# A minibinder against the clostridial protease Prp

The target is Prp, a ribosomal processing cysteine protease from Clostridia, and the binder is a miniprotein of 91 residues. All structures and effects here come from computational prediction rather than measurement, and real binding may differ.

Target sequence: MIKVEFFVDAGDNIRGFSIKGHAEYAEYGRDIVCAAVSAVSQTAVIGLQKLLGKKPEVFQEKGKLVCMLPKDLDGEERKIGEVVFKTMYYGLEAIKNEYEGYLSLIWRRCES

Starting binder: DEDEEDEETEEIIEEAVEILKENKLMDPKIFKENFKKARDYADENIEDEKVKKALKLLIALQAAAVAAALAQAGGVDPKKFVKKFFKKFFS

Modelled complex:
């Protein structure tokens, strides 16, 4: 199962996301759920990198991707990030609805 | 023309929907509805027209990338769709 967590602060601003695990829908290299989740998440990272003046913090290793916004974005850049993350959320929701049991989406309150 | 660019990004999403439908990769209604939600969210929250256009292009790019990834991993050759999409975005 792929676990996606979106991090939301006390002001209800989306701060970033983490993606961990494997769908195990099909064998590695032919797993269409993993491929679709990768397409959504990488498009989101590219969007943040191209549209924000300050770049997100990205950590990636085997079976794990974490992307967090810089803490000092202005109001306009925060709105851009919100649209990018909502776009990502809606894309992942469509995948989850089609491939139930292979993907979980969780909103998580972060402490800062 | 700004209205033409909105129509072009909608057309890209519709082509992605068609590939998913024709190859039975995903429910086309759910896919279309969720990317419409993304576009509506951008319209509701972004006032700067240049930024809004850039975000709508990103939404279309994500839709195309998802459709291409599902098609390729599912054993369908997405090269015609990918080539057509990139010509439209990068010409």
């Amino acid at each position: 199962m792929i676990k996606v967590e979106f991090f939301v602060d006390a002001g209800d601003n989306i701060r970033g996301f983490s993606i961990k695990g494997h769908a195990e829908y099909a064998e590695y290299g032919r797993d269409i759920v993993c491929a679709a989740v990768s397409a959504v998440s990488q498009t989101a990272v590219i969007g943040l990198q191209k549209l924000l003046g300050k770049k997100p913090e990205v950590f990636q290793e085997k079976g794990k991707l974490v992307c967090m916004l810089p803490k000092d974005l202005d109001g306009e850049e925060r709105k851009i990030g919100e649209v990018v993350f909502k776009t990502m959320y809606y894309g992942l929701e469509a995948i989850k609805n089609e491939y139930e049991g292979y993907l979980s989406l969780i909103w998580r309150r972060c402490e800062s | 023309d700004e209205d033409e660019e909105d129509e072009e990004t909608e057309e890209i999403i519709e082509e992605a929907v068609e590939i998913l439908k024709e190859n039975k990769l995903m429910d086309p209604k759910i896919f279309k509805e969720n990317f419409k939600k993304a576009r509506d969210y951008a319209d509701e929250n972004i006032e700067d027209e240049k930024v809004k256009k850039a975000l709508k292009l990103l939404i279309a790019l994500q839709a195309a990338a998802v459709a291409a990834a599902l098609a390729q991993a599912g054993g369908v050759d997405p090269k015609k769709f990918v080539k057509k999409f990139f010509k439209k975005f990068f010409s």

The site is mostly helical. One stretch of the target presents Ile32, Ala36, Val40, Thr43, Gly47 and Leu51. Another runs from Glu76 through Ile80, Val83, Thr87, Tyr90, Gly91 and Ile95 to Glu98. The binder meets them with its second and third helices and nearby loops. Each mutant is compared with the reference, the best design so far.

## A38I/A54Q

Binder Ala38, in helix 2, rests on target Thr87, while Ala54, in helix 3, grazes target Leu51. Owing to A38I/A54Q, the complex is predicted to weaken.

The isoleucine reaches target Val83, Lys86, Thr87 and Tyr90, and the glutamine meets Leu51. However, the binder shifts and loses backbone hydrogen bonds to target Glu98 and Tyr99, which may outweigh the added packing.

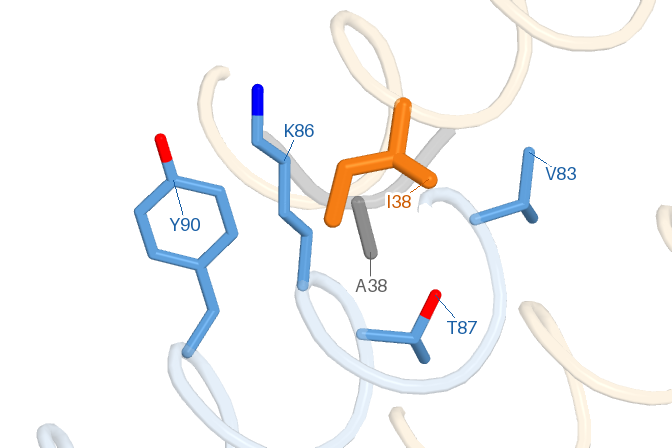
A38I beside target Val83, Lys86, Thr87 and Tyr90, with the old side chain gray, the new one orange and target residues blue. Each close-up shows one of several predicted models, with close polar atoms joined by dashes; the text goes by what most predictions agree on, which may be fewer bonds.

## V51K/L55Y

In binder helix 3, Val51 touches target Ile80, and Leu55 lies against target Leu51 and Val83. The predicted effect of V51K/L55Y is a severe impairment.

The mutant cannot be placed reliably. A charge and a bulky phenol may both suit this aliphatic patch poorly.

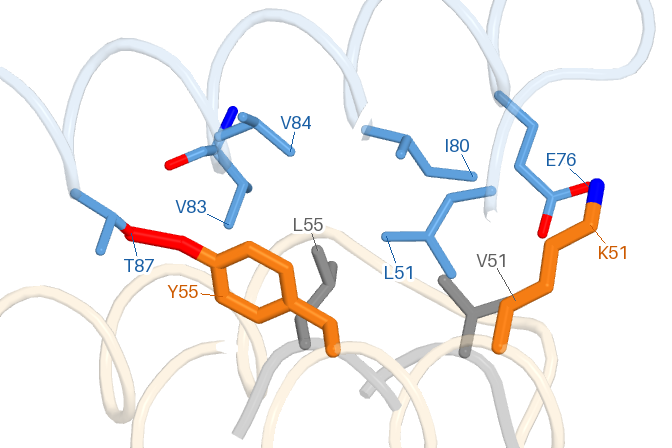
L55Y and V51K with target Leu51, Ile80 and Val83.

## L55K/L58I

Binder Leu55 changes along with Leu58, which lies a turn away against target Thr43, Gly47 and Val84. Set against the reference, this mutant's computed binding is far worse.

No dependable arrangement emerges. Burying lysine among hydrocarbon side chains is a plausible cause, though the isoleucine may contribute.

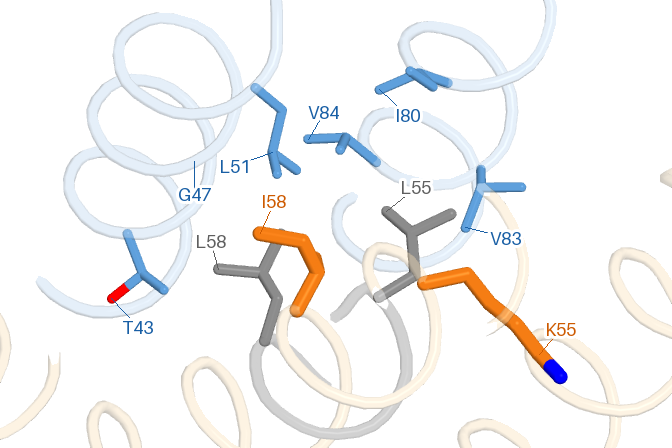
L58I and L55K with target Thr43, Gly47, Leu51, Val83 and Val84.

## M26Y/L55W/G74A

The binder's loop residue Met26 contacts target Ala94, Ile95 and Glu98. Its Leu55 occupies the aliphatic patch, and its Gly74, in helix 3, skims target Ile32. For M26Y/L55W/G74A, predicted affinity declines steeply.

The binder's position is uncertain. Two large rings may be hard to fit where slimmer chains sat.

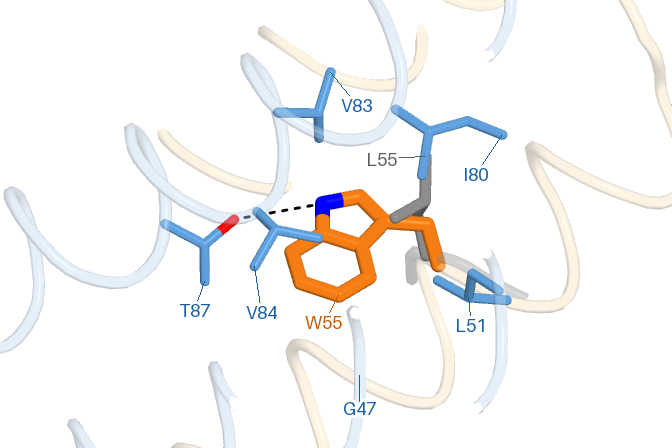
L55W with target Leu51, Ile80, Val83 and Val84.

## L25I/L58A

Binder Leu25, in a loop, makes a backbone hydrogen bond to target Tyr99, and binder Leu58 covers target Gly47. There is reason to expect that L25I/L58A makes binding much weaker.

Again the complex has no trustworthy geometry. Isoleucine retains the backbone groups, so suspicion falls more on alanine, which may leave a hollow over the glycine.

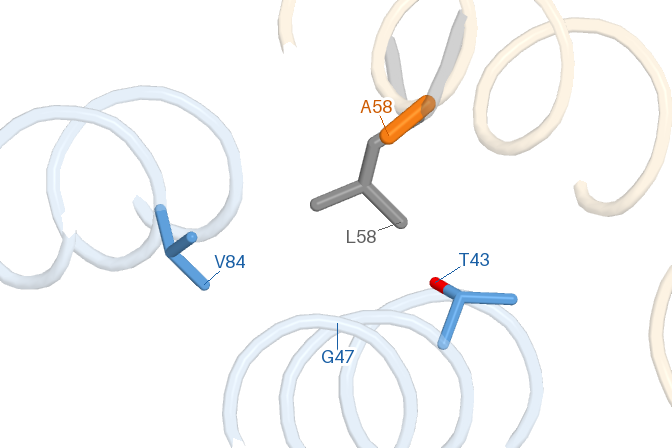
L58A with target Thr43, Gly47 and Val84.

## D48N/P78I

Both positions lie in binder loops: Asp48 is close to the like charge of target Glu76, and Pro78 has no lasting target contact. Owing to D48N/P78I, the modelled complex strengthens, and this mutant becomes the reference.

Binder Asn48 hydrogen-bonds to Glu76, while the isoleucine finds no steady partner. Exchanging a repelling carboxylate for an amide donor of similar size is the likely benefit, although neither mutation is tested alone.

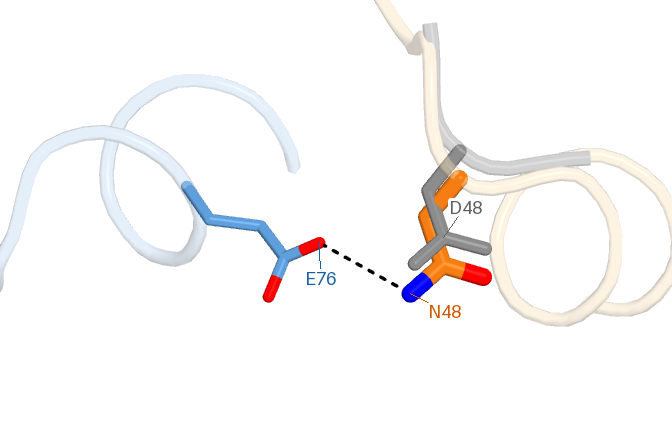
D48N with target Glu76.

## M26I/I46N/G74T

In the new reference, binder Met26 touches target Ala94 and Glu98. The binder's loop residue Ile46 leans on target Lys79, Ile80 and Val83, and its Gly74 brushes target Ile32. M26I/I46N/G74T is a probable impairment in the predictions.

Binder Ile26 meets target Ala94 and Ile95, and the threonine meets Ile32, but the asparagine scarcely reaches its three neighbors. Losing that nonpolar cover may outweigh the gains.

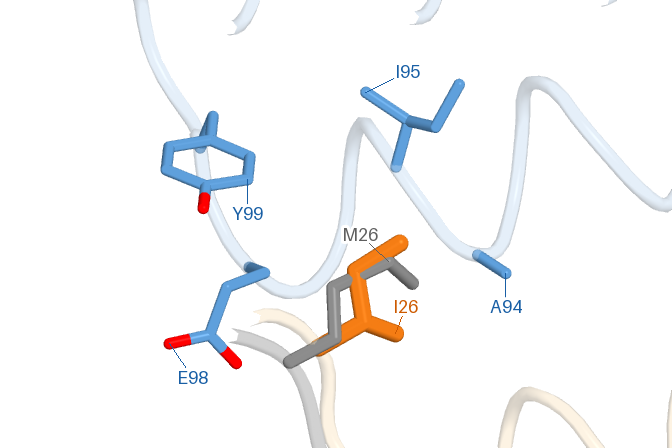
M26I with target Ala94, Ile95, Glu98 and Tyr99.

## L58P/L61A/Q62Y

Binder Leu58, Leu61 and Gln62, all in helix 3, touch target Thr43. The glutamine also hydrogen-bonds to it and to the backbone of target Val40. Compared with the reference, predicted binding is far worse.

The proline now contacts target Leu51, the alanine hardly reaches Thr43, and the tyrosine lies on target Thr87 and Met88 without either hydrogen bond. Proline lacks a backbone NH and may also distort the helix.

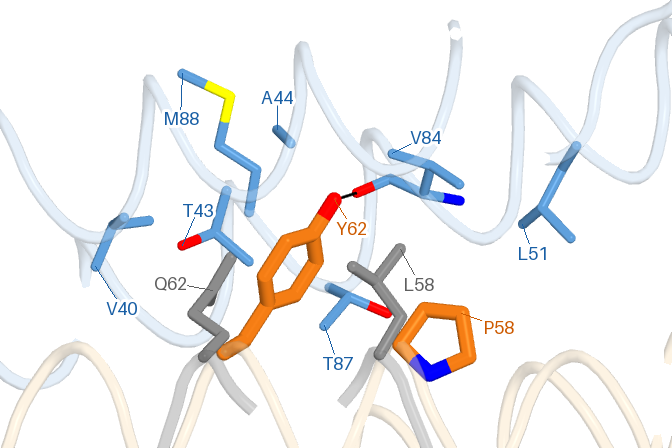
Q62Y and L58P with target Val40, Thr43, Leu51, Thr87 and Met88.

## Q62S/V66M/L70M

Along binder helix 3, Gln62 bonds to target Val40 and Thr43, Val66 only grazes target Ala36, Ala39 and Val40, and Leu70 contacts target Ile32, Ala36 and Tyr99. For Q62S/V66M/L70M, predicted affinity improves, and all three mutations join the reference.

The serine touches Thr43 without the hydrogen bonds. Binder Met66 spans target Ala36, Val40, Gly91 and Ile95, and binder Met70 meets target Ile32, Ala36 and Ile95. Flexible nonpolar chains bridging both stretches of the site plausibly repay the lost bonds, but the credit belongs to the set.

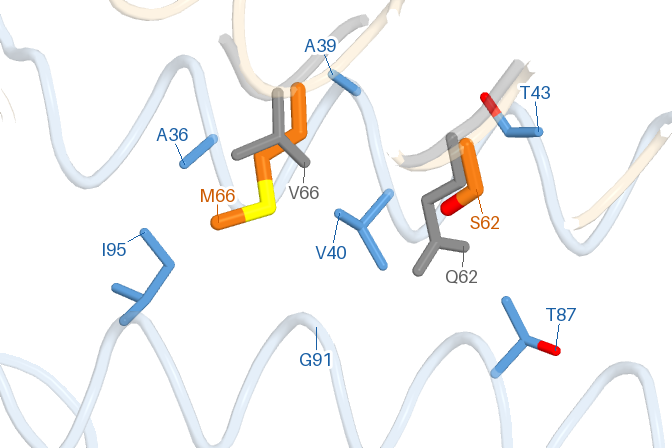
Q62S and V66M with target Ala36, Val40, Thr43, Gly91 and Ile95.

## A42E/S62K/M70F

Binder Ala42, in helix 2, sits on target Val83, while binder Ser62 and Met70 hold the contacts just described. There is reason to expect much weaker binding with A42E/S62K/M70F.

No placement is convincing. Two long, charged chains replace small ones in the interface, and a rigid ring replaces a pliable chain; any could be responsible.

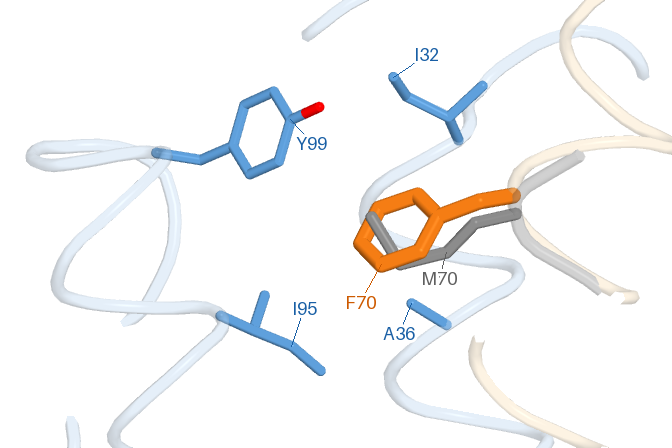
M70F with target Ile32, Ala36, Ile95 and Tyr99.

## A42I/N45E/A73Q

In binder helix 2, Ala42 touches target Val83 and Asn45 skims target Lys79. In helix 3, Ala73 meets target Arg30 and Ile32. Owing to A42I/N45E/A73Q, the complex is expected to weaken greatly.

The isoleucine keeps Val83, the glutamate gains a backbone hydrogen bond with Lys79, and the glutamine retains only Ile32. These modest changes do not explain so large a loss.

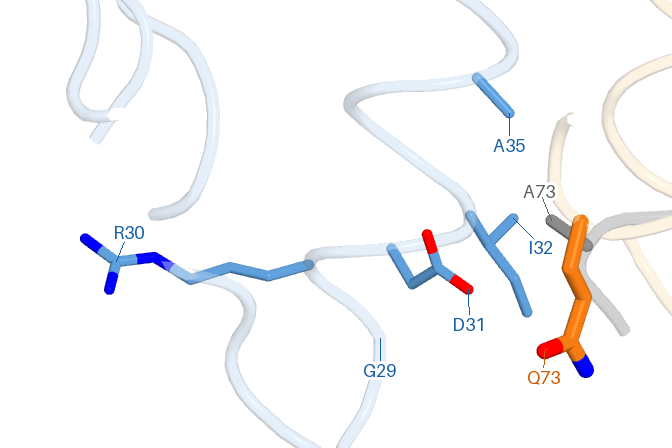
A73Q with target Arg30, Asp31, Ile32 and Ala35.

## L25M/L55A/M70Q

Binder Leu25 bonds to target Tyr99, binder Leu55 now covers target Leu51, Ile80 and Val83, and binder Met70 links target Ile32, Ala36 and Ile95. The forecast for L25M/L55A/M70Q is a large impairment.

The backbone bond to Tyr99 survives, but the alanine falls short of its patch and the glutamine keeps only Ala36. Thinner hydrophobic packing at two places is the likely cost.

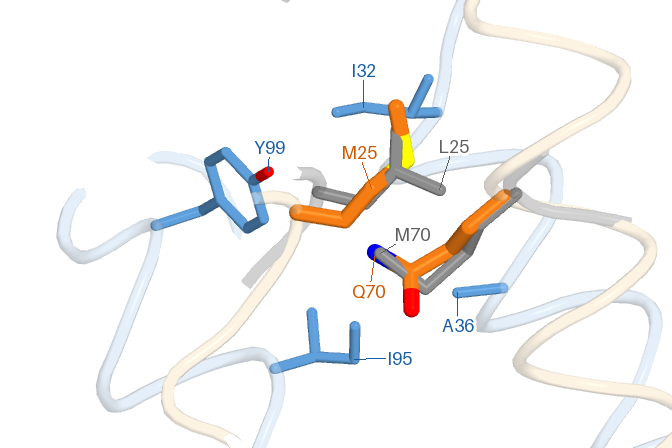
M70Q and L25M with target Ile32, Ala36, Ile95 and Tyr99.

## F35L/A54Q/L55A

Binder Phe35, in helix 2, lies over target Thr87 and Gly91. Binder Ala54 grazes target Leu51, and neighboring Leu55 fills the aliphatic patch. Against the reference, this mutant's modelled binding is much poorer.

Binder Leu35 has no stable contact, and Ala55 merely brushes target Val83. The glutamine gains Leu51, apparently too little to replace two nonpolar anchors.

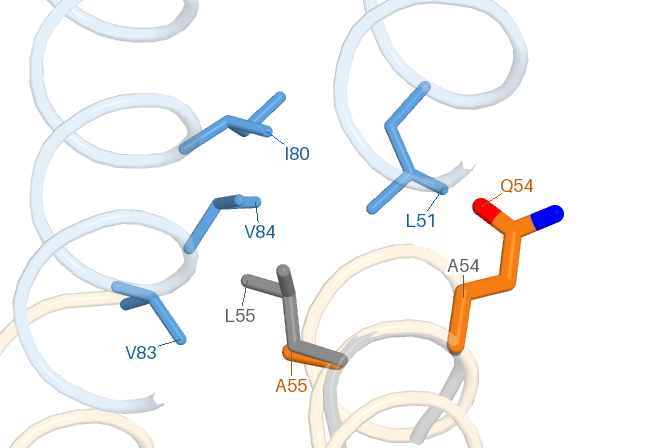
L55A and A54Q with target Leu51, Ile80, Val83 and Val84.

## N34P/A54K

Binder Asn34, in helix 2, hydrogen-bonds to target Glu93 and the Tyr90 backbone, while binder Ala54 lies at the edge of target Leu51. For N34P/A54K, computed affinity declines.

The proline rests on target Tyr90, Gly91 and Ala94, and the lysine on Leu51. Proline cannot donate either hydrogen bond, and binder Phe35 and Met66 both lose target Gly91, which together may explain the decline.

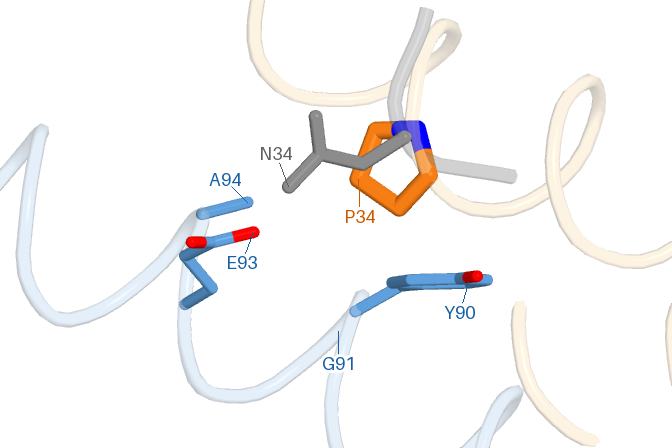
N34P with target Tyr90, Gly91, Glu93 and Ala94.

## A38R/G74V

Binder Ala38 contacts target Thr87, and binder Gly74 just reaches target Ile32. There is reason to expect that A38R/G74V leaves binding about the same, so the reference stands.

The arginine hydrogen-bonds to the Thr87 backbone and lies along target Tyr90 and Gly91, and the valine meets Ile32. Binder Asn34 loses its bond to target Glu93, so gains and losses may cancel.

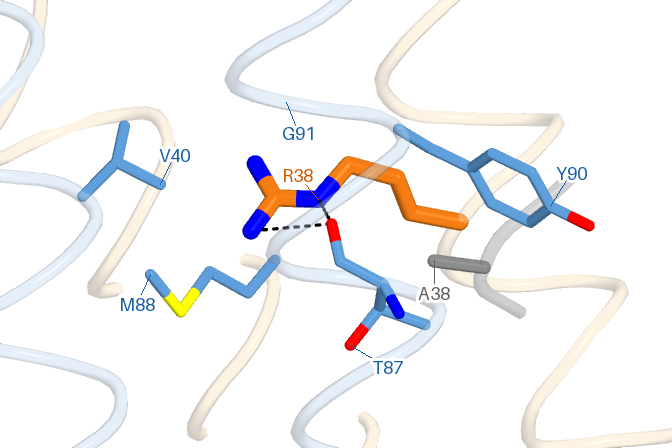
A38R with target Thr87, Tyr90 and Gly91.

## L25M/M26E/A38G

Binder Leu25 bonds to target Tyr99, binder Met26 touches target Ala94 and Glu98, and binder Ala38 sits on target Thr87. Owing to L25M/M26E/A38G, the predicted complex weakens sharply.

Binder Met25 touches Glu98 in place of the Tyr99 bond. Binder Glu26 gains a backbone bond to Glu98 as neighboring Asp27 loses one, but brings like charges together. The glycine retains little contact. Repulsion and a less stable helix may both contribute.

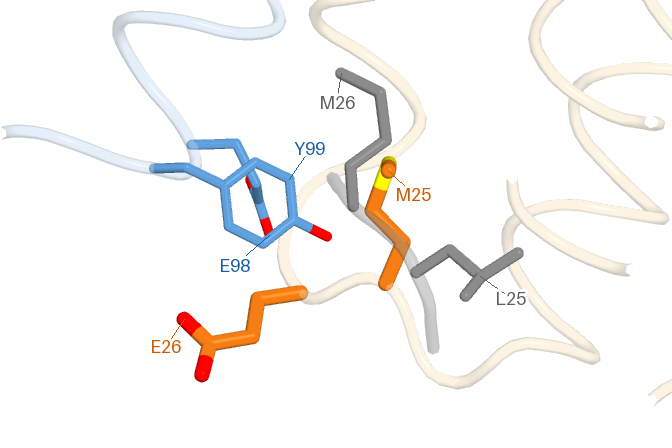
M26E and L25M with target Glu98 and Tyr99, the old binder laid onto the new pose.

## The resulting design

The best design carries D48N/Q62S/V66M/L70M/P78I. It is predicted to bind far better than the starting binder, with a confidently modelled interface.

Final binder: DEDEEDEETEEIIEEAVEILKENKLMDPKIFKENFKKARDYADENIENEKVKKALKLLIALSAAAMAAAMAQAGGVDIKKFVKKFFKKFFS

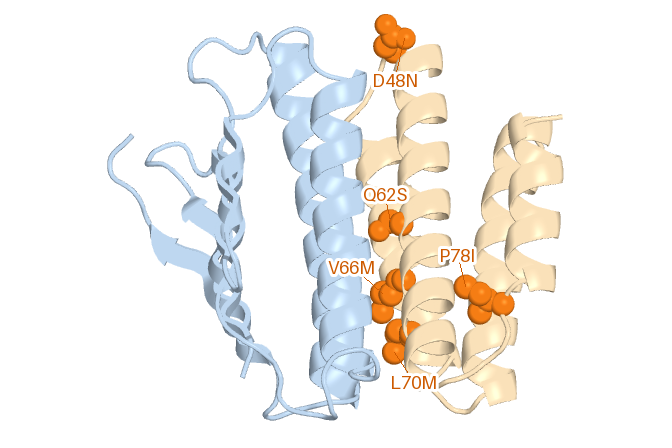
The whole final complex, with the target pale blue, the binder pale orange and side chains that differ from the start as orange spheres.

## What Prp asks of a binder

The predictions favor a nonpolar face on binder helix 3, though mutations always come in groups and single-position preferences remain inferences. Leucine suits binder position 55, against target Leu51, Ile80 and Val83, and position 58, over target Gly47 and Val84. Every mutant replacing either fares far worse. Flexible methionines at binder positions 66 and 70, together with a small serine at 62, suit the space between the two stretches of the site.

Elsewhere on the binder, the favored pattern keeps an aromatic ring at 35 and hydrophobic chains at 26 and 46. Alanine suffices at 38, where arginine also appears tolerable. Neutral hydrogen-bond donors at 34 and 48 complement target Glu93 and Glu76.

The predictions discourage acidic side chains beside target Glu76 or Glu98, charged or shortened replacements for the nonpolar anchors, and proline within the contacting helices. Added contacts appear to offer little when they displace existing packing or the loop's backbone bonds to target Glu98 and Tyr99.